The target is phage tail assembly chaperone G from Macrococcus: MRKINLITDLEKGTKKEFTSSFTKGSLAMRALKIGKAFEDMPEGVTPDIELIDELADVVAESYNGQFTKEEMLDGIDAPELFEILMEQLQSIFAKKEVSDTTKDFLDKKNK

The starting binder is a nanobody (VHH): QVQLVESGGGLVQPGRSLRLSCAASGYSLILQRLAWYRQAPGKQRELVASIRSSGSTNYADSVKGRFTISRDNGKNTVYLQMNSLKPEDTAVYYCNVHLMDYWGQGTQVTVSS

Computed backbone of the complex, before any changes:
Amino acid sequence: MRKINLITDLEKGTKKEFTSSFTKGSLAMRALKIGKAFEDMPEGVTPDIELIDELADVVAESYNGQFTKEEMLDGIDAPELFEILMEQLQSIFAKKEVSDTTKDFLDKKNK
Amino acid sequence: QVQLVESGGGLVQPGRSLRLSCAASGYSLILQRLAWYRQAPGKQRELVASIRSSGSTNYADSVKGRFTISRDNGKNTVYLQMNSLKPEDTAVYYCNVHLMDYWGQGTQVTVSS
């Protein structure tokens, strides 16, 4: 389950956690193209603002309308923005783990 | 919190092999270009090898043919197999995630007779 914490009231410092349990395959394909574009960037080059903007679109869409792109961008402190967006991109493809119980069971049967 | 932990360094004789590992926690490596760098005493940090999410690799000329970078996304880990080690390979080796300020603490490799 993917999650993001956004500031929803700056004066009060209120944060809210949003979760996403489903990402459309078409959105995942867009995420892959964005990831490749970042991989192709030379070391030490500042990321293209248009590419970061596309990344923000994908991340916001992956939460299925729980907030707008603008609400997401306004809910993240500026120095953390790129790191959080990249973390969110990677999380779309995070491997779901086989349970430790299932793995232990299989290991015991082979001994 | 993101952590990168390098391991597998040591003291070895010339011509021997070592395998370095870098395990990540708190961050998925699956879409990222990953790299190994090294820094010898009194020298600047230099790129040794990189690997893309596709598996495509790139190597510094000084290690080409001797070193192999690989990744296991299921273990969230990147590896560096170092064969035919030379004294010139003596350095602290670091893993890094491209465009991110994520660096491990490094692992020492010393090659001496």
């Amino acid at each position: 389950m993917r999650k993001i914490n956004l500031i929803t009231d700056l004066e009060k410092g209120t944060k809210k956690e949003f979760t996403s349990s489903f990402t459309k395959g078409s959105l995942a394909m867009r995420a892959l193209k964005i990831g490749k574009a970042f991989e192709d960037m030379p070391e030490g080059v500042t990321p293209d603002i248009e590419l970061i903007d596309e990344l923000a679109d994908v991340v916001a869409e992956s939460y299925n309308g729980q907030f707008t792109k603008e609400e997401m961008l306004d809910g993240i402190d500026a120095p953390e923005l790129f790191e959080i967006l990249m973390e969110q991109l990677q999380s779309i493809f995070a491997k779901k783990e086989v349970s430790d119980t299932t793995k232990d069971f299989l290991d015991k049967k082979n001994k | 919190q993101v952590q990168l932990v390098e391991s597998g360094g040591g003291l070895v004789q010339p011509g021997r092999s070592l395998r370095l590992s870098c395990a990540a926690s708190g961050y998925s490596l699956i879409l990222q270009r990953l790299a190994w760098y090294r820094q010898a005493p009194g020298k600047q940090r230099e790129l040794v090898a990189s690997i893309r999410s596709s598996g495509s690799t790139n190597y510094a000329d000084s290690v080409k043919g001797r070193f192999t970078i690989s990744r296991d996304n299921g273990k969230n880990t990147v590896y560096l197999q170092m064969n035919s080690l030379k004294p010139e390979d003596t350095a602290v080796y670091y893993c890094n995630v491209h465009l991110m300020d994520y660096w491990g603490q490094g692992t020492q490799v010393t090659v001496s007779s």

The site has two parts. On one side, target Phe38, Glu39 and Asp40 end a helix that runs into a loop carrying Met41 and Glu43. On the other, a helix presents Phe82, Glu83, Met86, Glu87, Gln90 and Phe93. The nanobody reaches this acidic and hydrophobic surface with all three binding loops (CDR1 to CDR3) and its framework Tyr37.

All structures and binding effects here are computed, not measured. Numbering is sequential along each chain rather than by an antibody scheme, and every edit is to the binder.

## Variant 1: position 98

Histidine 98 to arginine is likely a large setback for predicted binding. In CDR3, His98 rests against target Glu39 and Glu43 and hydrogen-bonds to the Met41 backbone. A positive charge looks attractive beside two glutamates, but arginine yields no reliable complex, suggesting that fit matters more than charge here.

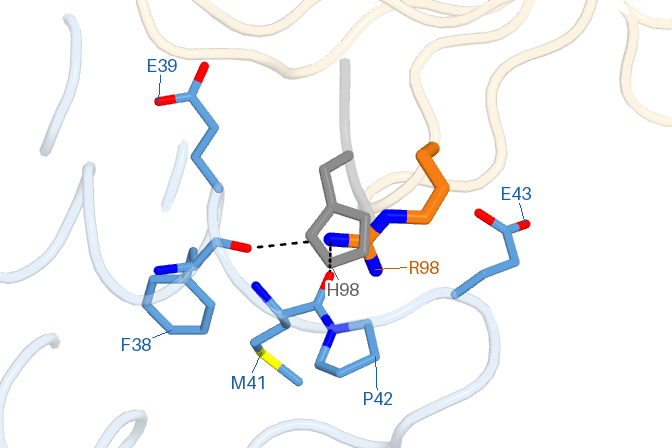
Histidine 98 to arginine near target Glu39, Met41 and Glu43, with the old side chain gray, the new one orange and target residues blue. Each close-up shows one of several predicted models, with close polar atoms joined by dashes; the discussion ignores those that don't recur across predictions.

## Variant 2: positions 29 and 31

With leucine 29 to valine and leucine 31 to isoleucine, predicted affinity probably rises above the starting design's. Position 29 only grazes target Gln90 either way. Ile31 keeps leucine's contacts with target Leu89 and Phe93 and its backbone hydrogen bond to Gln90, but stops packing against Gln90.

Nearby, binder Ile30 gains a backbone bond to target Gln90 and contact with Ala94, while binder Gln32 reaches target Met86. CDR1 may be seating better, though neither edit can be credited alone. Both carry forward.

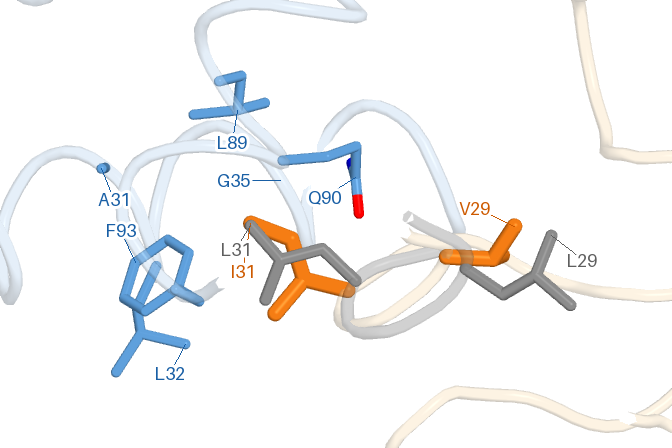
Leucine 29 to valine and leucine 31 to isoleucine, with target Leu89, Gln90 and Phe93.

## Variant 3: positions 52 and 102

For arginine 52 to threonine plus tyrosine 102 to tryptophan, predicted binding heads sharply downward. Arg52 in CDR2 forms a salt bridge with target Asp40 and bonds to the Glu39 backbone, whereas short, neutral threonine hardly reaches Glu39. Trp102 in CDR3 retains tyrosine's interactions with target Glu83 and adds contact with Glu87. Binder Ile30 and Ile31 lose their backbone bonds to target Gln90, so the damage may be spread across loops.

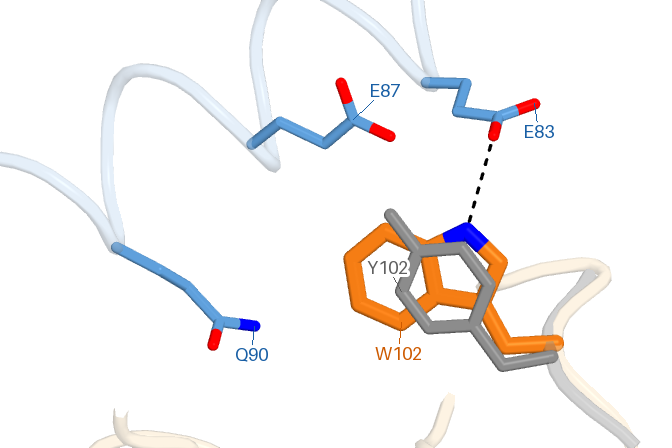
Tyrosine 102 to tryptophan near target Glu83, Glu87 and Gln90, with the old binder laid onto the new pose.

## Variant 4: position 27

When tyrosine 27 to asparagine is introduced, the modelled complex is weaker. The CDR1 ring lies against target Glu87 and Gln90, while asparagine offers a hydrogen bond to the Glu87 backbone instead. The contacts that binder Ile30 and Gln32 gained earlier disappear, so the ring may help position the loop.

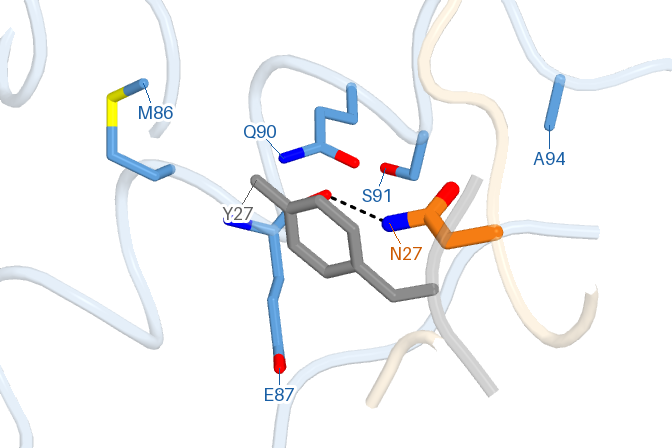
Tyrosine 27 to asparagine, with target Glu87 and Gln90.

## Variant 5: positions 28 and 31

Serine 28 to aspartate with isoleucine 31 to leucine is likely a setback for computed affinity. Asp28 settles against target Ala94, which serine only brushes, and the restored Leu31 again packs against target Gln90. Binder Arg52 loses its packing against target Asp40. These small shifts do not clearly explain the decline.

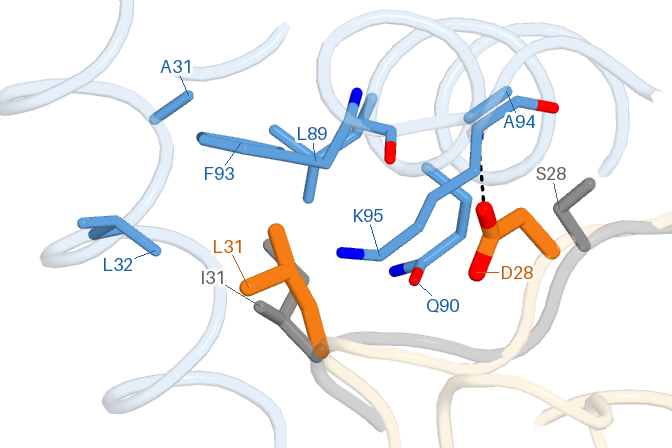
Serine 28 to aspartate and isoleucine 31 to leucine, with target Gln90, Phe93 and Ala94.

## Variant 6: position 53

The serine 53 to glycine variant's predicted affinity probably sinks far below that of the best design so far. Ser53 in CDR2 holds target Glu39 through both its backbone and its hydroxyl. Glycine keeps only the backbone bond. The missing hydroxyl is a plausible cause, perhaps along with a floppier loop.

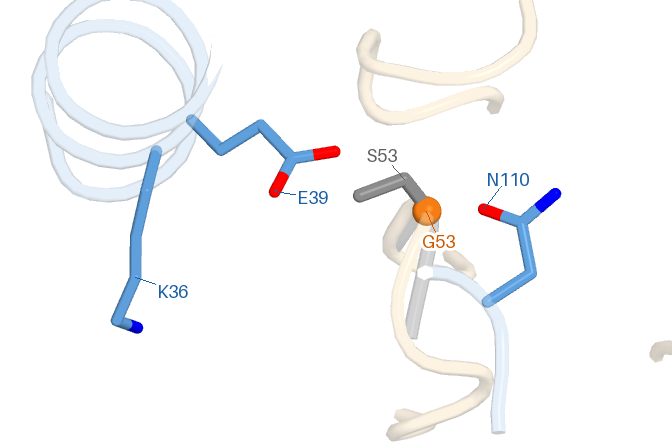
Serine 53 to glycine, with target Lys36 and Glu39.

## Variant 7: position 53

For serine 53 to arginine, the predicted direction of binding is steeply downward. Serine's paired bonds to target Glu39 give way to a complex that cannot be placed with confidence. Arginine can pair with glutamate, but is probably too long to do so from here.

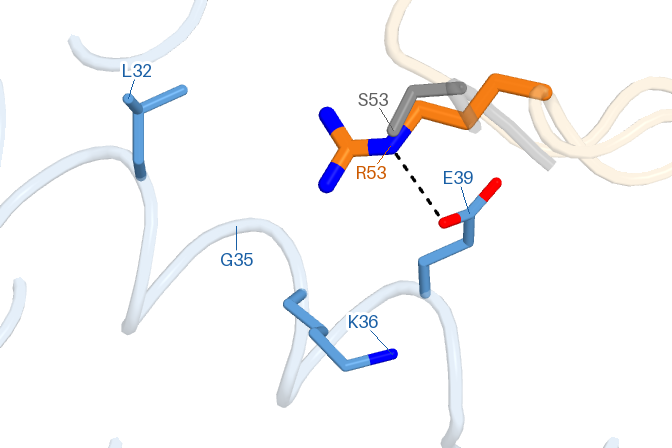
Serine 53 to arginine, with target Gly35, Lys36 and Glu39.

## Variant 8: position 98

When histidine 98 to isoleucine is introduced, the complex is predicted to be much weaker. No dependable binding arrangement emerges. Isoleucine's side chain cannot replace the hydrogen bond to the target Met41 backbone, and a branched hydrocarbon presumably sits poorly beside target Glu39 and Glu43.

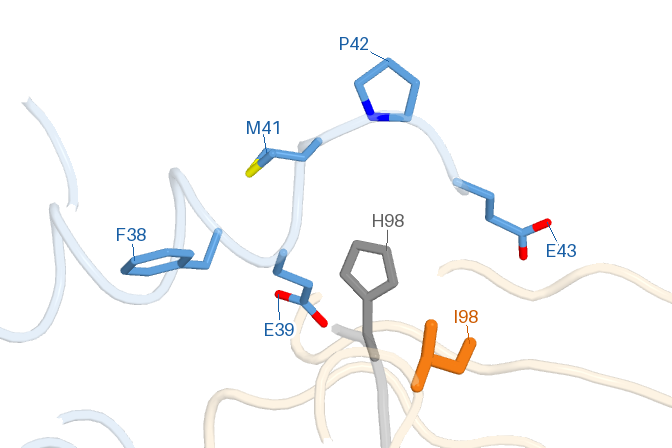
Histidine 98 to isoleucine, with target Glu39, Met41 and Glu43.

## Variant 9: position 33

Arginine 33 to histidine is likely a major setback in the model. Arg33 in CDR1 bonds to the backbones of target Glu39 and Met41, and its own backbone also bonds to Glu39. With histidine, the binder's placement is uncertain. The shorter side chain probably cannot span that network.

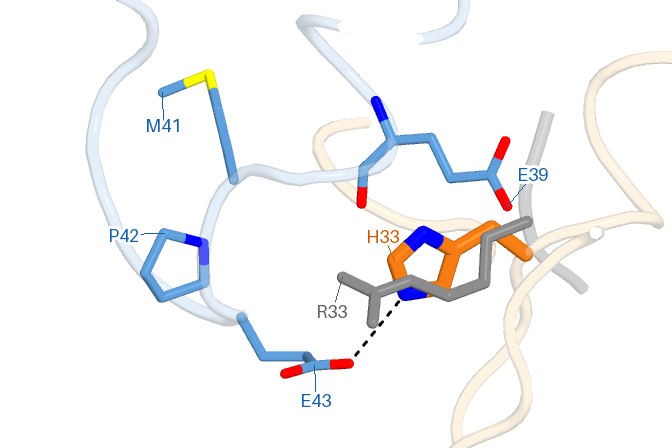
Arginine 33 to histidine, with target Glu39 and Met41.

## Variant 10: positions 32 and 52

With glutamine 32 to leucine and arginine 52 to isoleucine, expected affinity falls far below that of the best design so far. Binder Gln32 touches target Met86 and hydrogen-bonds to Gln90, while Arg52 pairs with target Asp40. Neither hydrophobic replacement can make those polar interactions, but with no trustworthy structure and two edits, the blame cannot be divided.

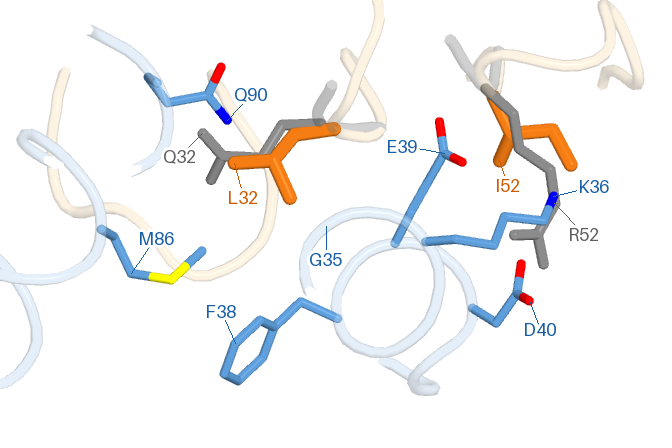
Glutamine 32 to leucine and arginine 52 to isoleucine, with target Glu39, Asp40, Met86 and Gln90.

## Variant 11: position 99

Leucine 99 to tryptophan sends predicted binding sharply downward. Leu99 in CDR3 nestles among target Phe38, Met41 and Phe82, bridging both parts of the site. Tryptophan gives no convincing complex. It is hydrophobic too, so excess bulk is the likelier problem.

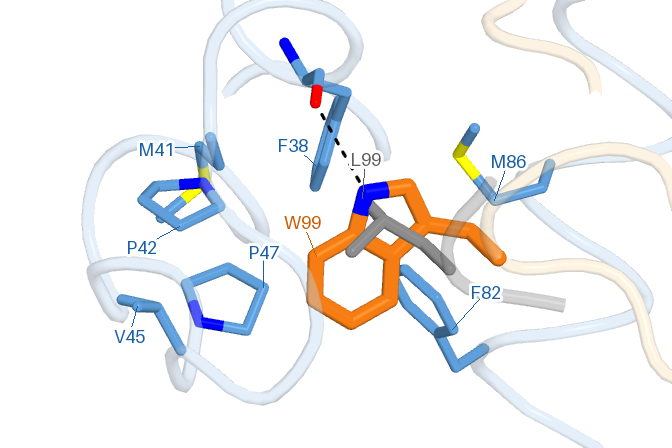
Leucine 99 to tryptophan, with target Phe38, Met41 and Phe82.

## Variant 12: position 102

When tyrosine 102 to tryptophan is introduced alone, the modelled complex is weaker. The new ring still leans on target Glu83 but loses the hydrogen bond, and binder Arg52 stops packing against target Asp40. Variant 3 keeps the Glu83 bond yet fares worse, which suggests that replacing Arg52 there carries its own cost.

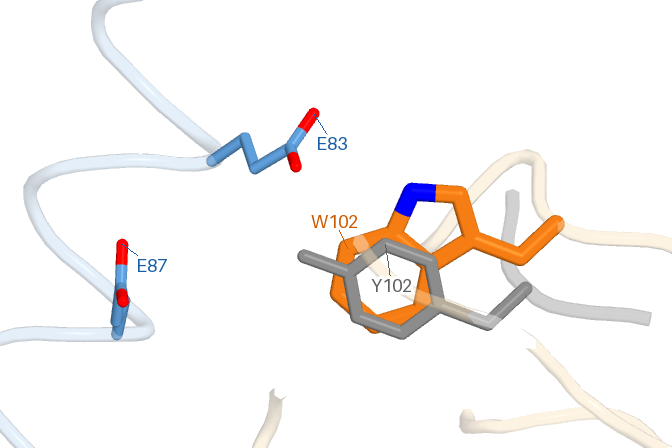
Tyrosine 102 to tryptophan, with target Glu83 and Glu87.

## Variant 13: positions 52 and 100

Arginine 52 to isoleucine with methionine 100 to lysine is likely a severe setback for predicted binding. The model finds no credible arrangement. Isoleucine cannot form the salt bridge to target Asp40, and lysine puts a charge where Met100 in CDR3 lies against target Phe82, Glu83 and Met86. Either edit could be responsible.

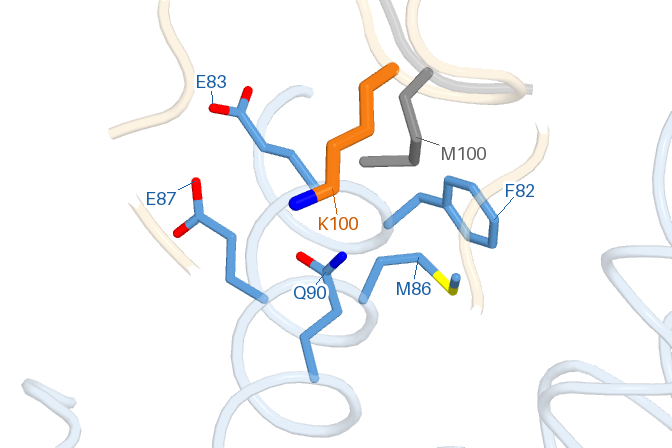
Methionine 100 to lysine, with target Phe82, Glu83 and Met86.

## Variant 14: position 98

The histidine 98 to tyrosine variant's computed affinity probably drops far below that of the best design so far. Tyrosine bonds to the backbones of target Met41, Pro42 and Glu43, but gives up histidine's packing against Glu39. Binder Leu99, Gln32 and Ile30 also lose contact with target Met41, Met86 and Ala94, respectively. The larger ring may win its extra bonds by displacing the rest of the interface.

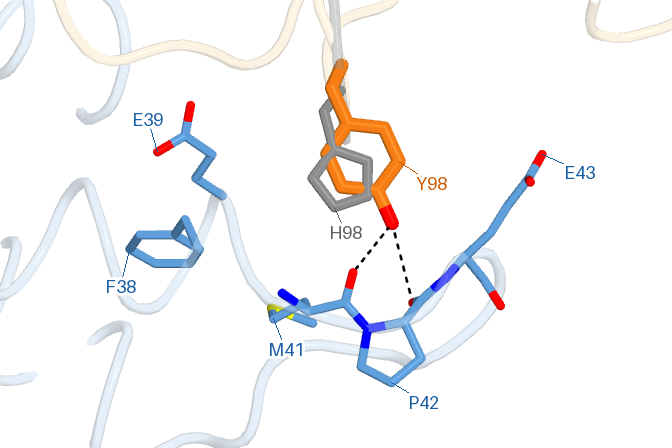
Histidine 98 to tyrosine, with target Glu39, Met41, Pro42 and Glu43.

## Variant 15: position 28

For serine 28 to tyrosine, the predicted direction of binding is upward, and the edit carries forward. At the edge of the interface, serine skims target Gln90 and Ala94, and tyrosine skims only Gln90. These contacts do not explain the gain, though an indirect effect on CDR1's shape is possible.

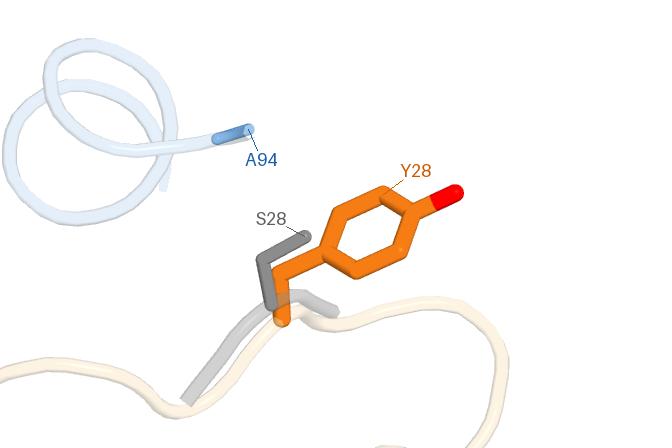
Serine 28 to tyrosine, with target Ala94.

## Variant 16: positions 27 and 53

When tyrosine 27 to tryptophan and serine 53 to histidine are introduced, the complex is expected to be much weaker. Its geometry is unresolved. Both edits add bulk, one against target Glu87 and Gln90 and the other where serine bonds to target Glu39. Earlier results make position 53 a suspect, but tryptophan may contribute.

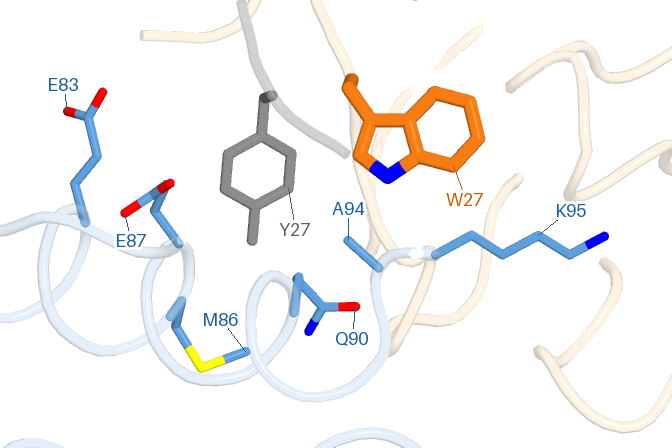
Tyrosine 27 to tryptophan near target Glu87 and Gln90, with the variant laid onto the earlier design's pose.

## Variant 17: position 31

Isoleucine 31 to methionine is likely a setback for modelled binding. In the best design so far, Ile31 now sits against target Leu32, Gly35 and Phe93. Methionine trades the Gly35 contact for one with Gln90 and keeps the backbone bond. Binder Arg52 also ends up near target Lys36, so poorer fit and repulsion between positive charges may both contribute.

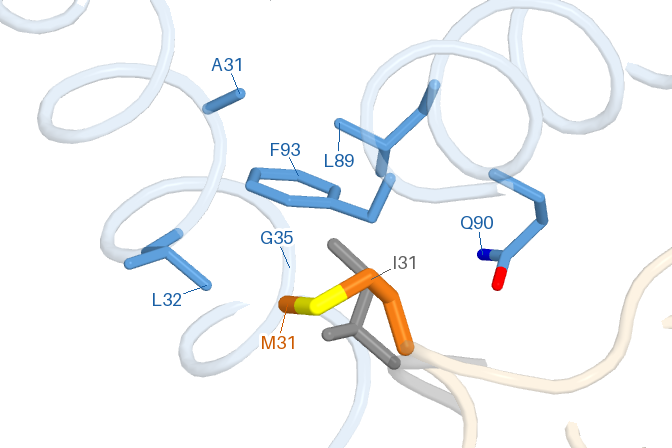
Isoleucine 31 to methionine, with target Leu32, Gly35, Gln90 and Phe93.

## The best design overall

Variant 15 comes out on top, carrying serine 28 to tyrosine, leucine 29 to valine and leucine 31 to isoleucine. It is predicted to bind far better than the starting design, with moderate confidence in the modelled interface.

Its sequence is: QVQLVESGGGLVQPGRSLRLSCAASGYYVIIQRLAWYRQAPGKQRELVASIRSSGSTNYADSVKGRFTISRDNGKNTVYLQMNSLKPEDTAVYYCNVHLMDYWGQGTQVTVSS

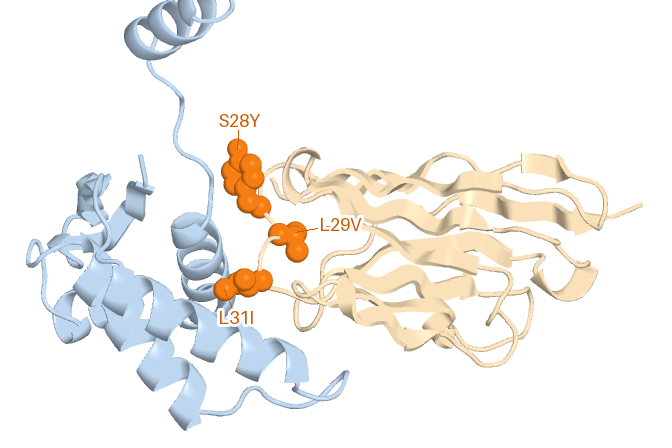
The whole final complex, with the target pale blue, the binder pale orange and side chains that differ from the start as orange spheres.

## What this target wants

Around target Glu39 to Glu43, the predictions favor precisely sized polar side chains on the binder: long Arg33 reaching the target backbone, Arg52 pairing with Asp40, small Ser53 bonding to Glu39, and compact His98 bonding to the Met41 backbone. Binder Tyr37 adds a bond to Glu43, though it is never varied.

Around target Phe38, Phe82 and Met86, they favor medium-sized hydrophobic residues, binder Leu99 and Met100, with Tyr102 bonding to target Glu83. Along target Glu87 to Ala94, they favor the binder's Tyr27 ring, branched Ile30 and Ile31, and polar Gln32. The evidence for binder Gln32, Arg52 and Met100 comes from paired edits, and that for Ile30 from contacts alone.

The predictions argue against adding bulk at binder positions 53, 98 and 99, removing hydrogen-bonding groups, or adding positive charge simply because the target is acidic. The modelled gains come from CDR1 positions 28, 29 and 31, with the central polar network and hydrophobic anchors left intact.